# Nanobody variants against an ABM domain-containing protein

The starting design was a 120-residue nanobody (VHH) that lay against a largely helical patch of its target, an ABM domain-containing protein, using both its CDR loops and its framework. All structures and binding effects described here came from computation, with nothing measured.

Target sequence: MGIMVDFRVKPGCWEAFNAHIRTHAAATLAEEPGCERFDVLQPLGADGKPDHGRIMLCEIYRDMAAFDAHRANPRMPSVAAGSKDLLAGRELTVCELA

Starting nanobody: ELQLVESGGGLVQAGGSLTVSCAASGRPITEFIMGWSRQAPGKERELVAGISRDGYPFYADTVKGRFTISRDNAKNTLYLQMNSLKPEDTAMYYCAAIELVGLADFVYYWGQGTQVTVSG

Predicted complex (target, then binder):
């Protein structure tokens, strides 16, 4: 299962959210055997410099049960609470691996 | 409005078995990812087992093969059968229901916990 997340980050909130989401990524990889990949991706602007208004995730889980285990992780409320005031938006796409 | 009440914890000898239950009221448990988590003294709460809304179970590696999660939708009750118990299974066991709301939020509903103590 592939999960693509596109975060829109509020002005002035990039450093806090970047630190928060990188902590979440590392903890997920360390704690969840069904999480095969959890990359934090920094979109670049047309000039090749970081677009600090956005951060993206690429997550790979072994199967749907592994993704459900991720959503059931008791850390998830803290992750959501730490994100809530830093983001202007979030889009999530669930994918099959080709 | 969803309420979760755990029961069935107790003291058991190593190698023994125990079933803990989570009775839900207010909403059907089929609306949620349901799970059992545990917290030992001085440790963080960790996922033990869960069951998807479609009924597919998943387990932490440390309990796989020894624990079985199930639900009875008619009784609105979640179960955890624990076999071959070890002293390291000693913890407070919490029932959780996980609801997806909005774009960024998960709503967690927790029970009060039931203590499982494995001696010997």
């Amino acid at each position: 299962m592939g999960i693509m997340v596109d975060f829109r980050v509020k002005p002035g909130c990039w450093e806090a959210f970047n630190a928060h989401i990188r902590t979440h990524a590392a903890a997920t990889l360390a704690e969840e055997p069904g999480c095969e990949r959890f990359d934090v991706l920094q979109p670049l602007g047309a000039d090749g410099k970081p677009d600090h208004g956005r951060i993206m995730l690429c997550e790979i889980y072994r199967d749907m049960a592994a993704f459900d285990a991720h959503r059931a992780n008791p850390r998830m409320p803290s992750v959501a609470a730490g994100s809530k005031d830093l983001l202007a938006g979030r889009e999530l796409t669930v994918c099959e691996l080709a | 409005e969803l309420q979760l009440v755990e029961s069935g914890g107790g003291l058991v000898q190593a190698g023994g078995s125990l079933t803990v239950s989570c009775a839900a009221s207010g909403r059907p448990i089929t609306e949620f990812i349901m799970g059992w988590s545990r917290q030992a003294p001085g440790k963080e709460r960790e996922l033990v087992a869960g069951i998807s809304r479609d009924g597919y179970p998943f387990y932490a590696d440390t309990v796989k093969g020894r624990f079985t999660i199930s639900r009875d939708n008619a009784k609105n009750t979640l179960y955890l059968q624990m076999n071959s118990l070890k002293p390291e299974d000693t913890a407070m066991y919490y029932c959780a229901a996980i609801e997806l709301v909005g774009l960024a939020d998960f709503v967690y509903y927790w029970g009060q916990g039931t203590q499982v103590t494995v001696s010997g």

Residues are numbered sequentially along each chain, without an antibody numbering scheme. The binder's Ile33 (CDR1) touched target Asp68 and Arg71, while Phe58 (CDR2) lay along the helix from target Ala65 to Ala72. From CDR3, Ile98, Leu100, Phe106 and Tyr108 gathered around the target's Arg71 to Pro77 stretch. In the binder's framework, Arg45 and Trp110 met target Pro74, Leu47 met target Ala69, and Asp61 met target Pro33.

Every mutation was in the binder, and each mutant was compared with the baseline, the best design up to that point.

## 1. p.Ser52Ile, p.Asp105Ser and p.Phe106Arg

Ser52 in CDR2 grazed target Asp68. In CDR3, Asp105 grazed target Arg90, and Phe106 rested against target Arg71 and Met76. The combination was predicted to diminish binding. No reliable pose emerged. An arginine beside target Arg71 may have been repelled, though its effect was not isolated.

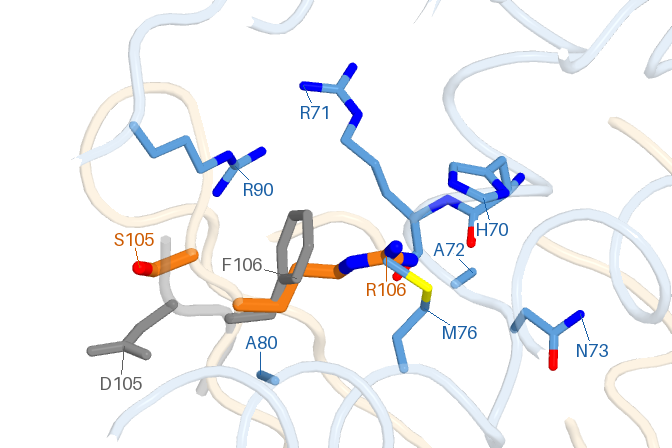
p.Phe106Arg and p.Asp105Ser overlaid on the baseline pose, with old side chains gray, new ones orange, and target residues, including Arg71, Met76 and Arg90, blue. The close-ups each come from a single predicted structure, whose polar contacts are dashed; the description keeps to bonds found in a majority of the models.

## 2. p.Tyr108Phe

Tyr108 hydrogen-bonded to the backbone of target Arg71 and Asn73 and leaned on target Ala72, Met76 and Pro77. Removing its hydroxyl was predicted to boost binding greatly, and this mutant became the baseline. Phe108 contacted target Ala72, Asn73, Pro74, Met76 and Pro77, while binder Ser52 gained a hydrogen bond to target Asp68. The plain ring probably settled better into this mostly nonpolar site, where the hydroxyl's bonds may not have repaid the cost of taking it out of water.

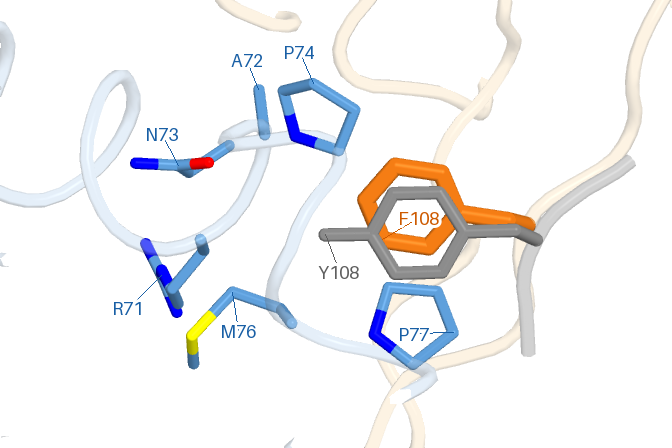
p.Tyr108Phe beside target Arg71, Ala72, Asn73, Pro74, Met76 and Pro77.

## 3. p.Phe108Ser

Phe108 sat where the target's Asn73 and Pro74 loop joined two helices. Serine there was predicted to be very harmful. It kept only a faint contact with target Pro77, suggesting that a small polar side chain left the site mostly empty.

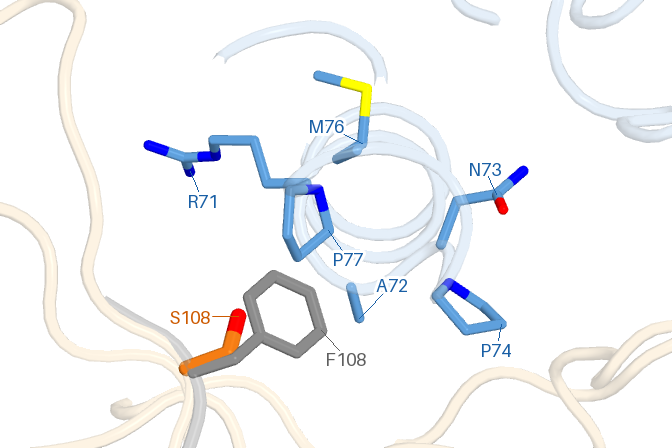
p.Phe108Ser with target Ala72, Pro74, Met76 and Pro77.

## 4. p.Ala104Ile and p.Phe108Trp

Ala104 in CDR3 touched Leu92 on a target strand, and Phe108 occupied the site between target Ala72 and Pro77. Enlarging both was predicted to diminish binding sharply. The mutant could not be placed with confidence. Crowding at either position was a plausible cause.

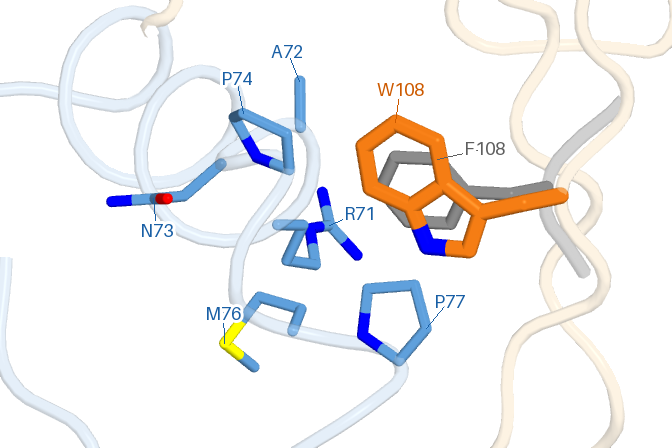
p.Phe108Trp near target Ala72, Asn73, Met76 and Pro77.

## 5. p.Phe108Asp

The Phe108 ring covered the target's nonpolar Ala72, Pro74, Met76 and Pro77. Exchanging it for aspartate was predicted to be severely harmful. The modelled arrangement was uncertain, but burying a charge among those side chains would probably be costly, even with target Arg71 nearby.

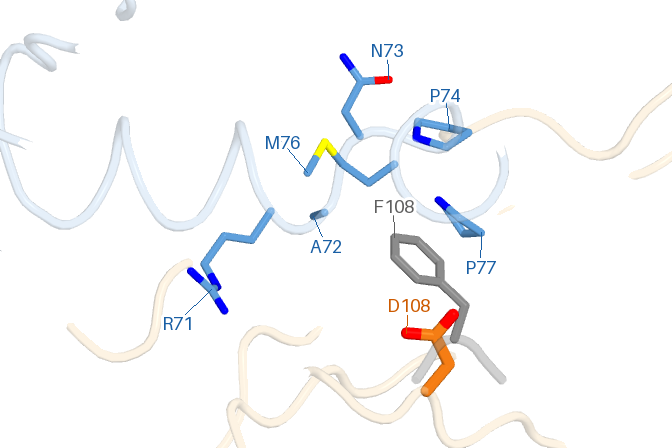
p.Phe108Asp alongside target Arg71, Pro74, Met76 and Pro77.

## 6. p.Leu103Asp and p.Phe108Met

Leu103 in CDR3 brushed target Arg71 and Leu92, while Phe108 lay against the target's interhelical loop. Predicted binding was greatly diminished. Asp103 only skimmed target Leu92, and Met108 kept target Ala72, Pro74 and Pro77 but lost Asn73 and Met76. A flexible chain may have replaced the flat ring poorly, although the new charge could also have contributed.

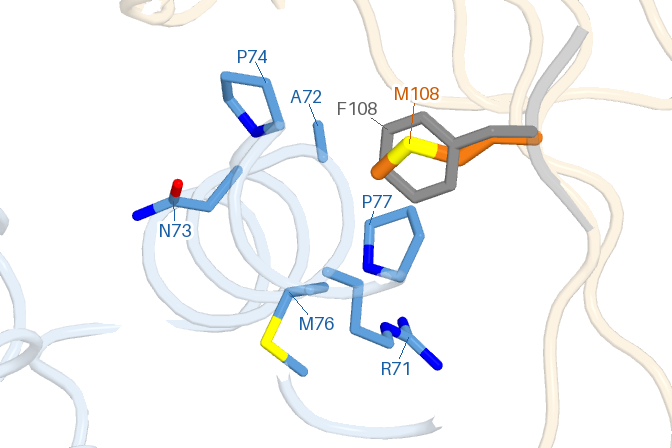
p.Phe108Met among target Ala72, Asn73, Pro74, Met76 and Pro77.

## 7. p.Ile33Asn, p.Phe58Leu and p.Phe106Tyr

In the baseline, Ile33 touched target Asp68; Phe58 spanned target Ala65, Asp68, Ala69 and Ala72; and Phe106 met target Met76 and Pro77. Together the mutations were predicted to be highly harmful. No dependable pose resulted. Added polarity at binder positions 33 and 106, or loss of the ring at 58, could each have weakened the packing.

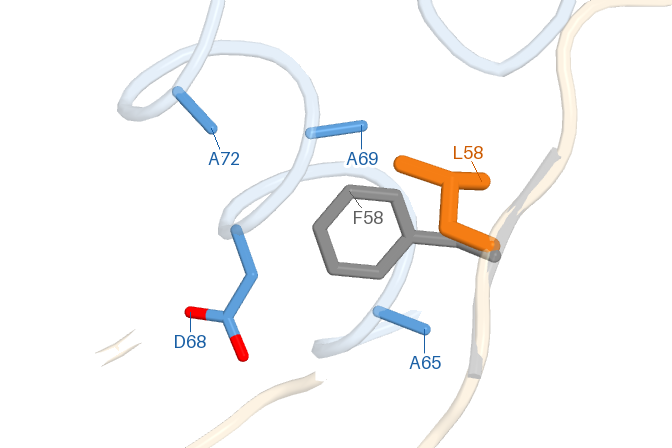
p.Phe58Leu superimposed on the baseline pose, with target Ala65, Asp68, Ala69 and Ala72.

## 8. p.Ser52Lys, p.Ile98Met and p.Leu100Tyr

Ser52 hydrogen-bonded to target Asp68, Ile98 contacted target Ala72, and Leu100 lay against target Arg71. This set was predicted to diminish binding steeply. Its contacts could not be assigned. Lysine can pair with aspartate, but the longer side chains may not have fitted so close to the helix.

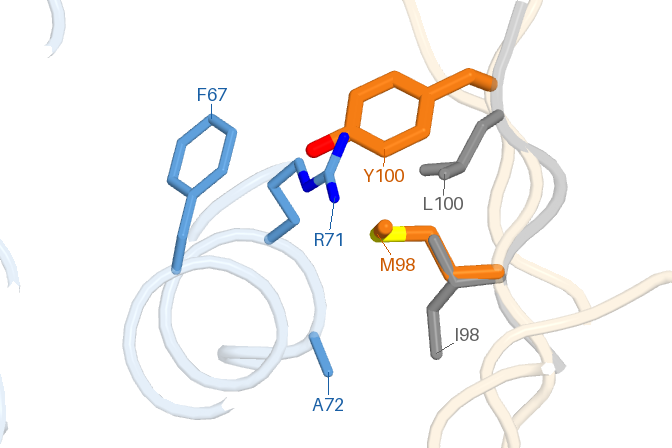
p.Ile98Met and p.Leu100Tyr laid over the baseline pose, near target Phe67, Arg71 and Ala72.

## 9. p.Phe108Ile

Phe108 reached from target Ala72 across to Met76 and Pro77. The prediction for isoleucine was strongly harmful, and the binder's placement was unresolved. Hydrophobicity alone was apparently insufficient, perhaps because a short, branched side chain could not supply the ring's reach and flat face.

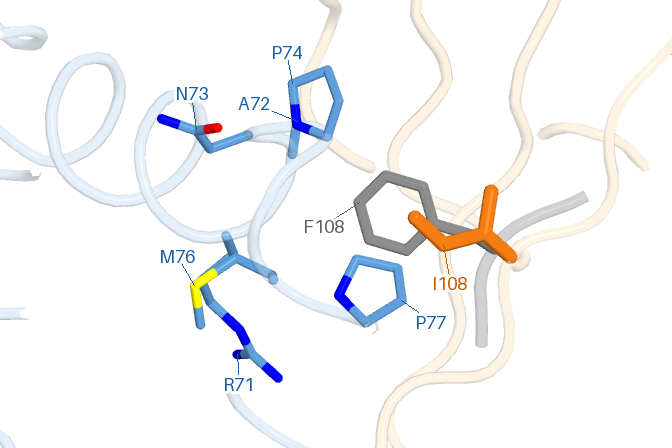
p.Phe108Ile next to target Ala72, Pro74, Met76 and Pro77.

## 10. p.Ser52Ala and p.Leu103Trp

Ser52 made its hydrogen bond to target Asp68, and Leu103 lightly touched target Arg71 and Leu92. The pair was predicted to be very harmful. Trp103 reached target Met64, Phe67 and Val94, and binder Tyr56 gained packing against target Ala65, but Ala52 could no longer bond to target Asp68. The lost bond may have outweighed the added surface, or the bulky indole may have strained CDR3.

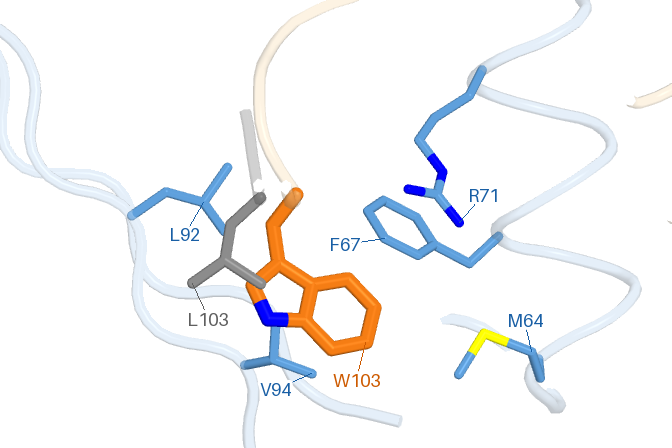
p.Leu103Trp with target Met64, Phe67, Arg71, Leu92 and Val94.

## 11. p.Ser52Asp and p.Phe108Leu

Ser52 was bonded to target Asp68, and Phe108 nestled beside target Pro74 and Pro77. Changing both was predicted to diminish binding greatly. With no trustworthy pose, two explanations remained open: repulsion between binder Asp52 and target Asp68, and incomplete filling of the ring's site by leucine.

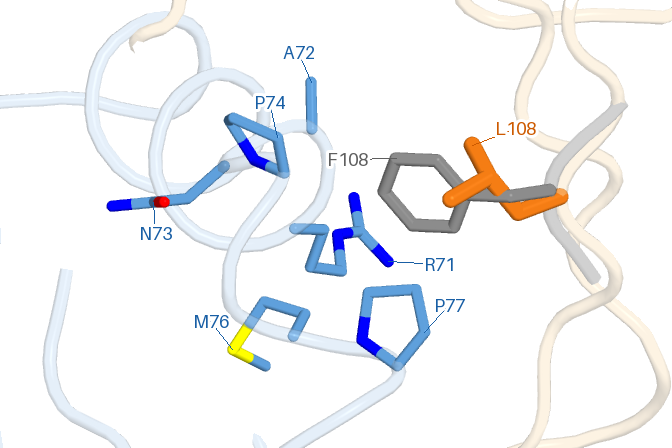
p.Phe108Leu placed on the baseline pose, beside target Ala72, Pro74, Met76 and Pro77.

## 12. p.Phe58Tyr

Phe58 lay over target Ala65, Asp68, Ala69 and Ala72. Adding a hydroxyl, with no other change, was predicted to be severely harmful. The complex could not be modelled confidently. Alanines let a ring approach a helix closely and offer no side-chain hydrogen bonds, so the hydroxyl may have lacked room or a partner.

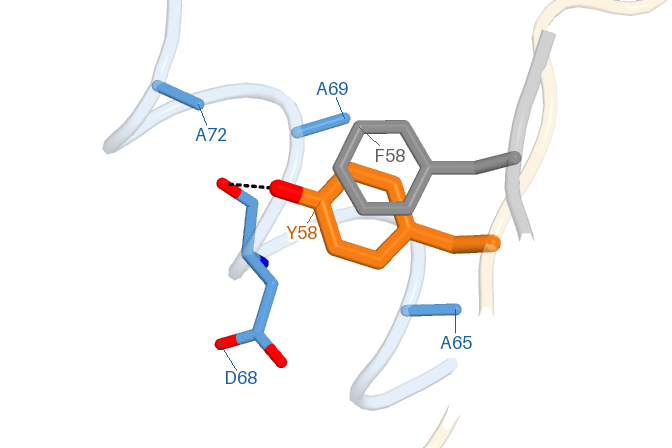
p.Phe58Tyr by target Ala65, Asp68, Ala69 and Ala72.

## 13. p.Ser52Asn, p.Asp105Ser and p.Phe108Trp

Ser52 bonded to target Asp68, Asp105 formed a salt bridge with target Arg90, and Phe108 adjoined target Met76 and Pro77. Binding was predicted to be much diminished, and no clear pose was found. Serine could not preserve the salt bridge, and tryptophan may have been oversized, but the individual effects were inseparable.

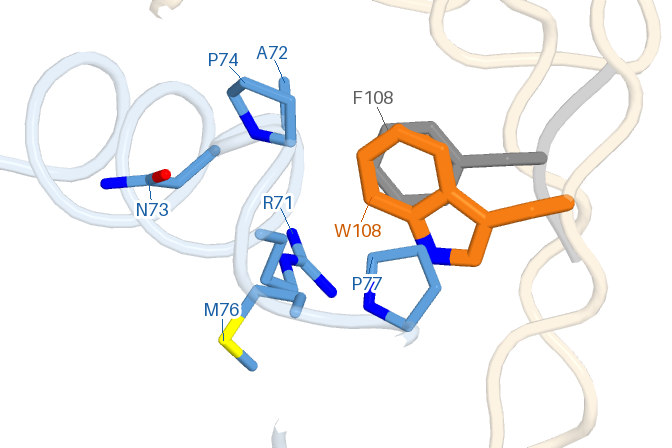
p.Phe108Trp with target Arg71, Pro74, Met76 and Pro77.

## 14. p.Ile98Trp, p.Ala104Trp and p.Phe108Trp

Ile98 and Phe108 both contacted target Ala72, while Ala104 met target Leu92. Tryptophan at all three positions was predicted to be highly harmful. The resulting geometry was uncertain, though so much added bulk probably kept CDR3 from seating.

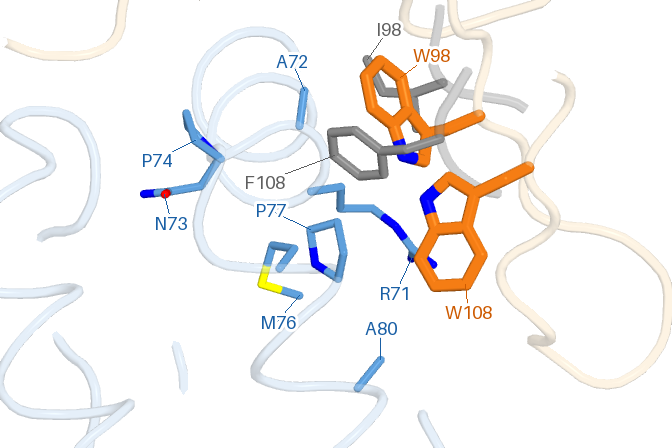
p.Phe108Trp and p.Ile98Trp near target Ala72, Met76, Pro77 and Ala80.

## 15. p.Val101Ile, p.Leu103Val and p.Phe106Val

Within CDR3, Val101 had no stable target contact, Leu103 skimmed target Arg71 and Leu92, and Phe106 rested on target Met76 and Pro77. The combination was predicted to be helpful, and all three mutations joined Phe108 in the baseline.

Val103 packed against target Phe67 and Val94, and its backbone hydrogen-bonded to target Arg71. Val106 also contacted that arginine, Ile101 still had no steady partner, and binder Phe108 lost its contact with target Met76. Smaller nonpolar side chains may have let the loop settle closer, although no single mutation could be credited.

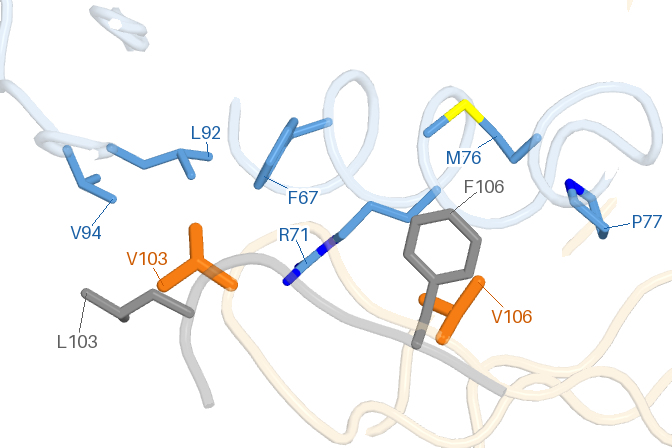
p.Leu103Val and p.Phe106Val with target Phe67, Arg71, Met76, Pro77, Leu92 and Val94.

## 16. p.Tyr56Ser and p.Val106Leu

Tyr56 in CDR2 just reached target Ala65, and Val106 touched target Arg71. These mutations were predicted to boost binding, and both were carried forward.

Ser56 made no lasting contact, whereas Leu106 reached both Arg71 and Met76 of the target. Binder Leu47 gained contact with target Ala72, and binder Ala104 gained a backbone hydrogen bond to target Arg90 and packing against Leu92. In exchange, Val103 lost its interactions with target Phe67 and Arg71, and Phe108 lost target Pro74. Leucine's extra reach plausibly helped, but removing the tyrosine may also have mattered.

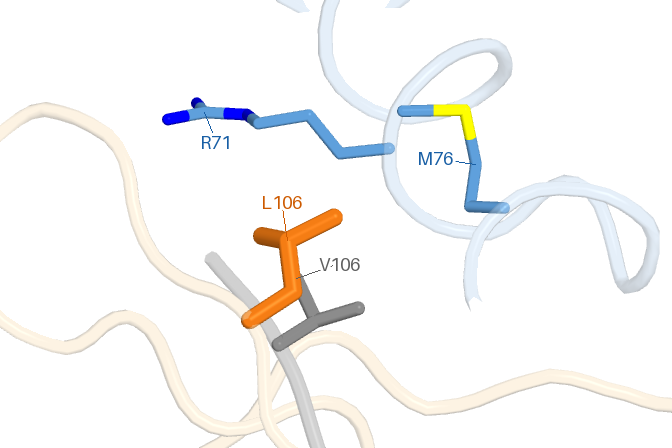
p.Val106Leu beside target Arg71 and Met76.

## 17. p.Leu100Ile

Leu100 lay against target Arg71. Its isomer was predicted to be harmless, leaving binding about the same, so the baseline was kept. Ile100 retained the contact, suggesting that either branching pattern suited this spot. Binder Arg53 came close to the like-charged target Arg71, and binder Ala104 lost its backbone bond to target Arg90, without an evident net cost.

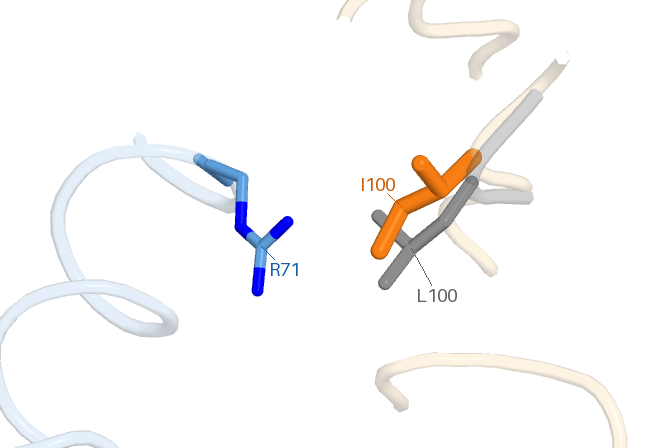
p.Leu100Ile next to target Arg71.

## The final design and what the target favored

Mutant 16 was the best overall and was predicted to bind far better than the start. It carried p.Tyr56Ser, p.Val101Ile, p.Leu103Val, p.Phe106Leu and p.Tyr108Phe, and its interface was modelled with confidence.

Final nanobody: ELQLVESGGGLVQAGGSLTVSCAASGRPITEFIMGWSRQAPGKERELVAGISRDGSPFYADTVKGRFTISRDNAKNTLYLQMNSLKPEDTAMYYCAAIELIGVADLVFYWGQGTQVTVSG

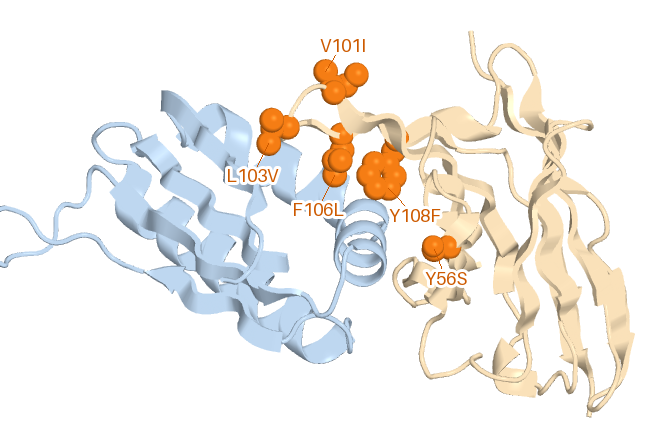
The final complex, with the target pale blue, the binder pale orange, and side chains that differ from the start as orange spheres.

The predictions most clearly favored phenylalanine at two binder positions: 108, between target Ala72 and Pro77, and 58, on the target's alanine-rich helix face. Tyrosine was much poorer at both, as were serine, aspartate and isoleucine at 108. Leucine, methionine and tryptophan at 108 also fared badly, though only in combinations.

Around those rings, the favored design used aliphatic side chains: Ile33 against target Asp68, Ile98 against target Ala72, leucine or isoleucine at 100 against target Arg71, Leu106 against target Arg71 and Met76, and compact Val103 and Ala104 against target Leu92. Ser52 offered a small hydrogen-bonding group to target Asp68, and Asp105 a negative charge to target Arg90. Except at position 100, these preferences rested on grouped mutations, and the framework contacts went untested.

Overall, the predictions favored keeping both plain rings and both polar pairings, with modest nonpolar side chains around them, while avoiding charge or hydroxyls at the ring sites and tryptophan-sized bulk in CDR3.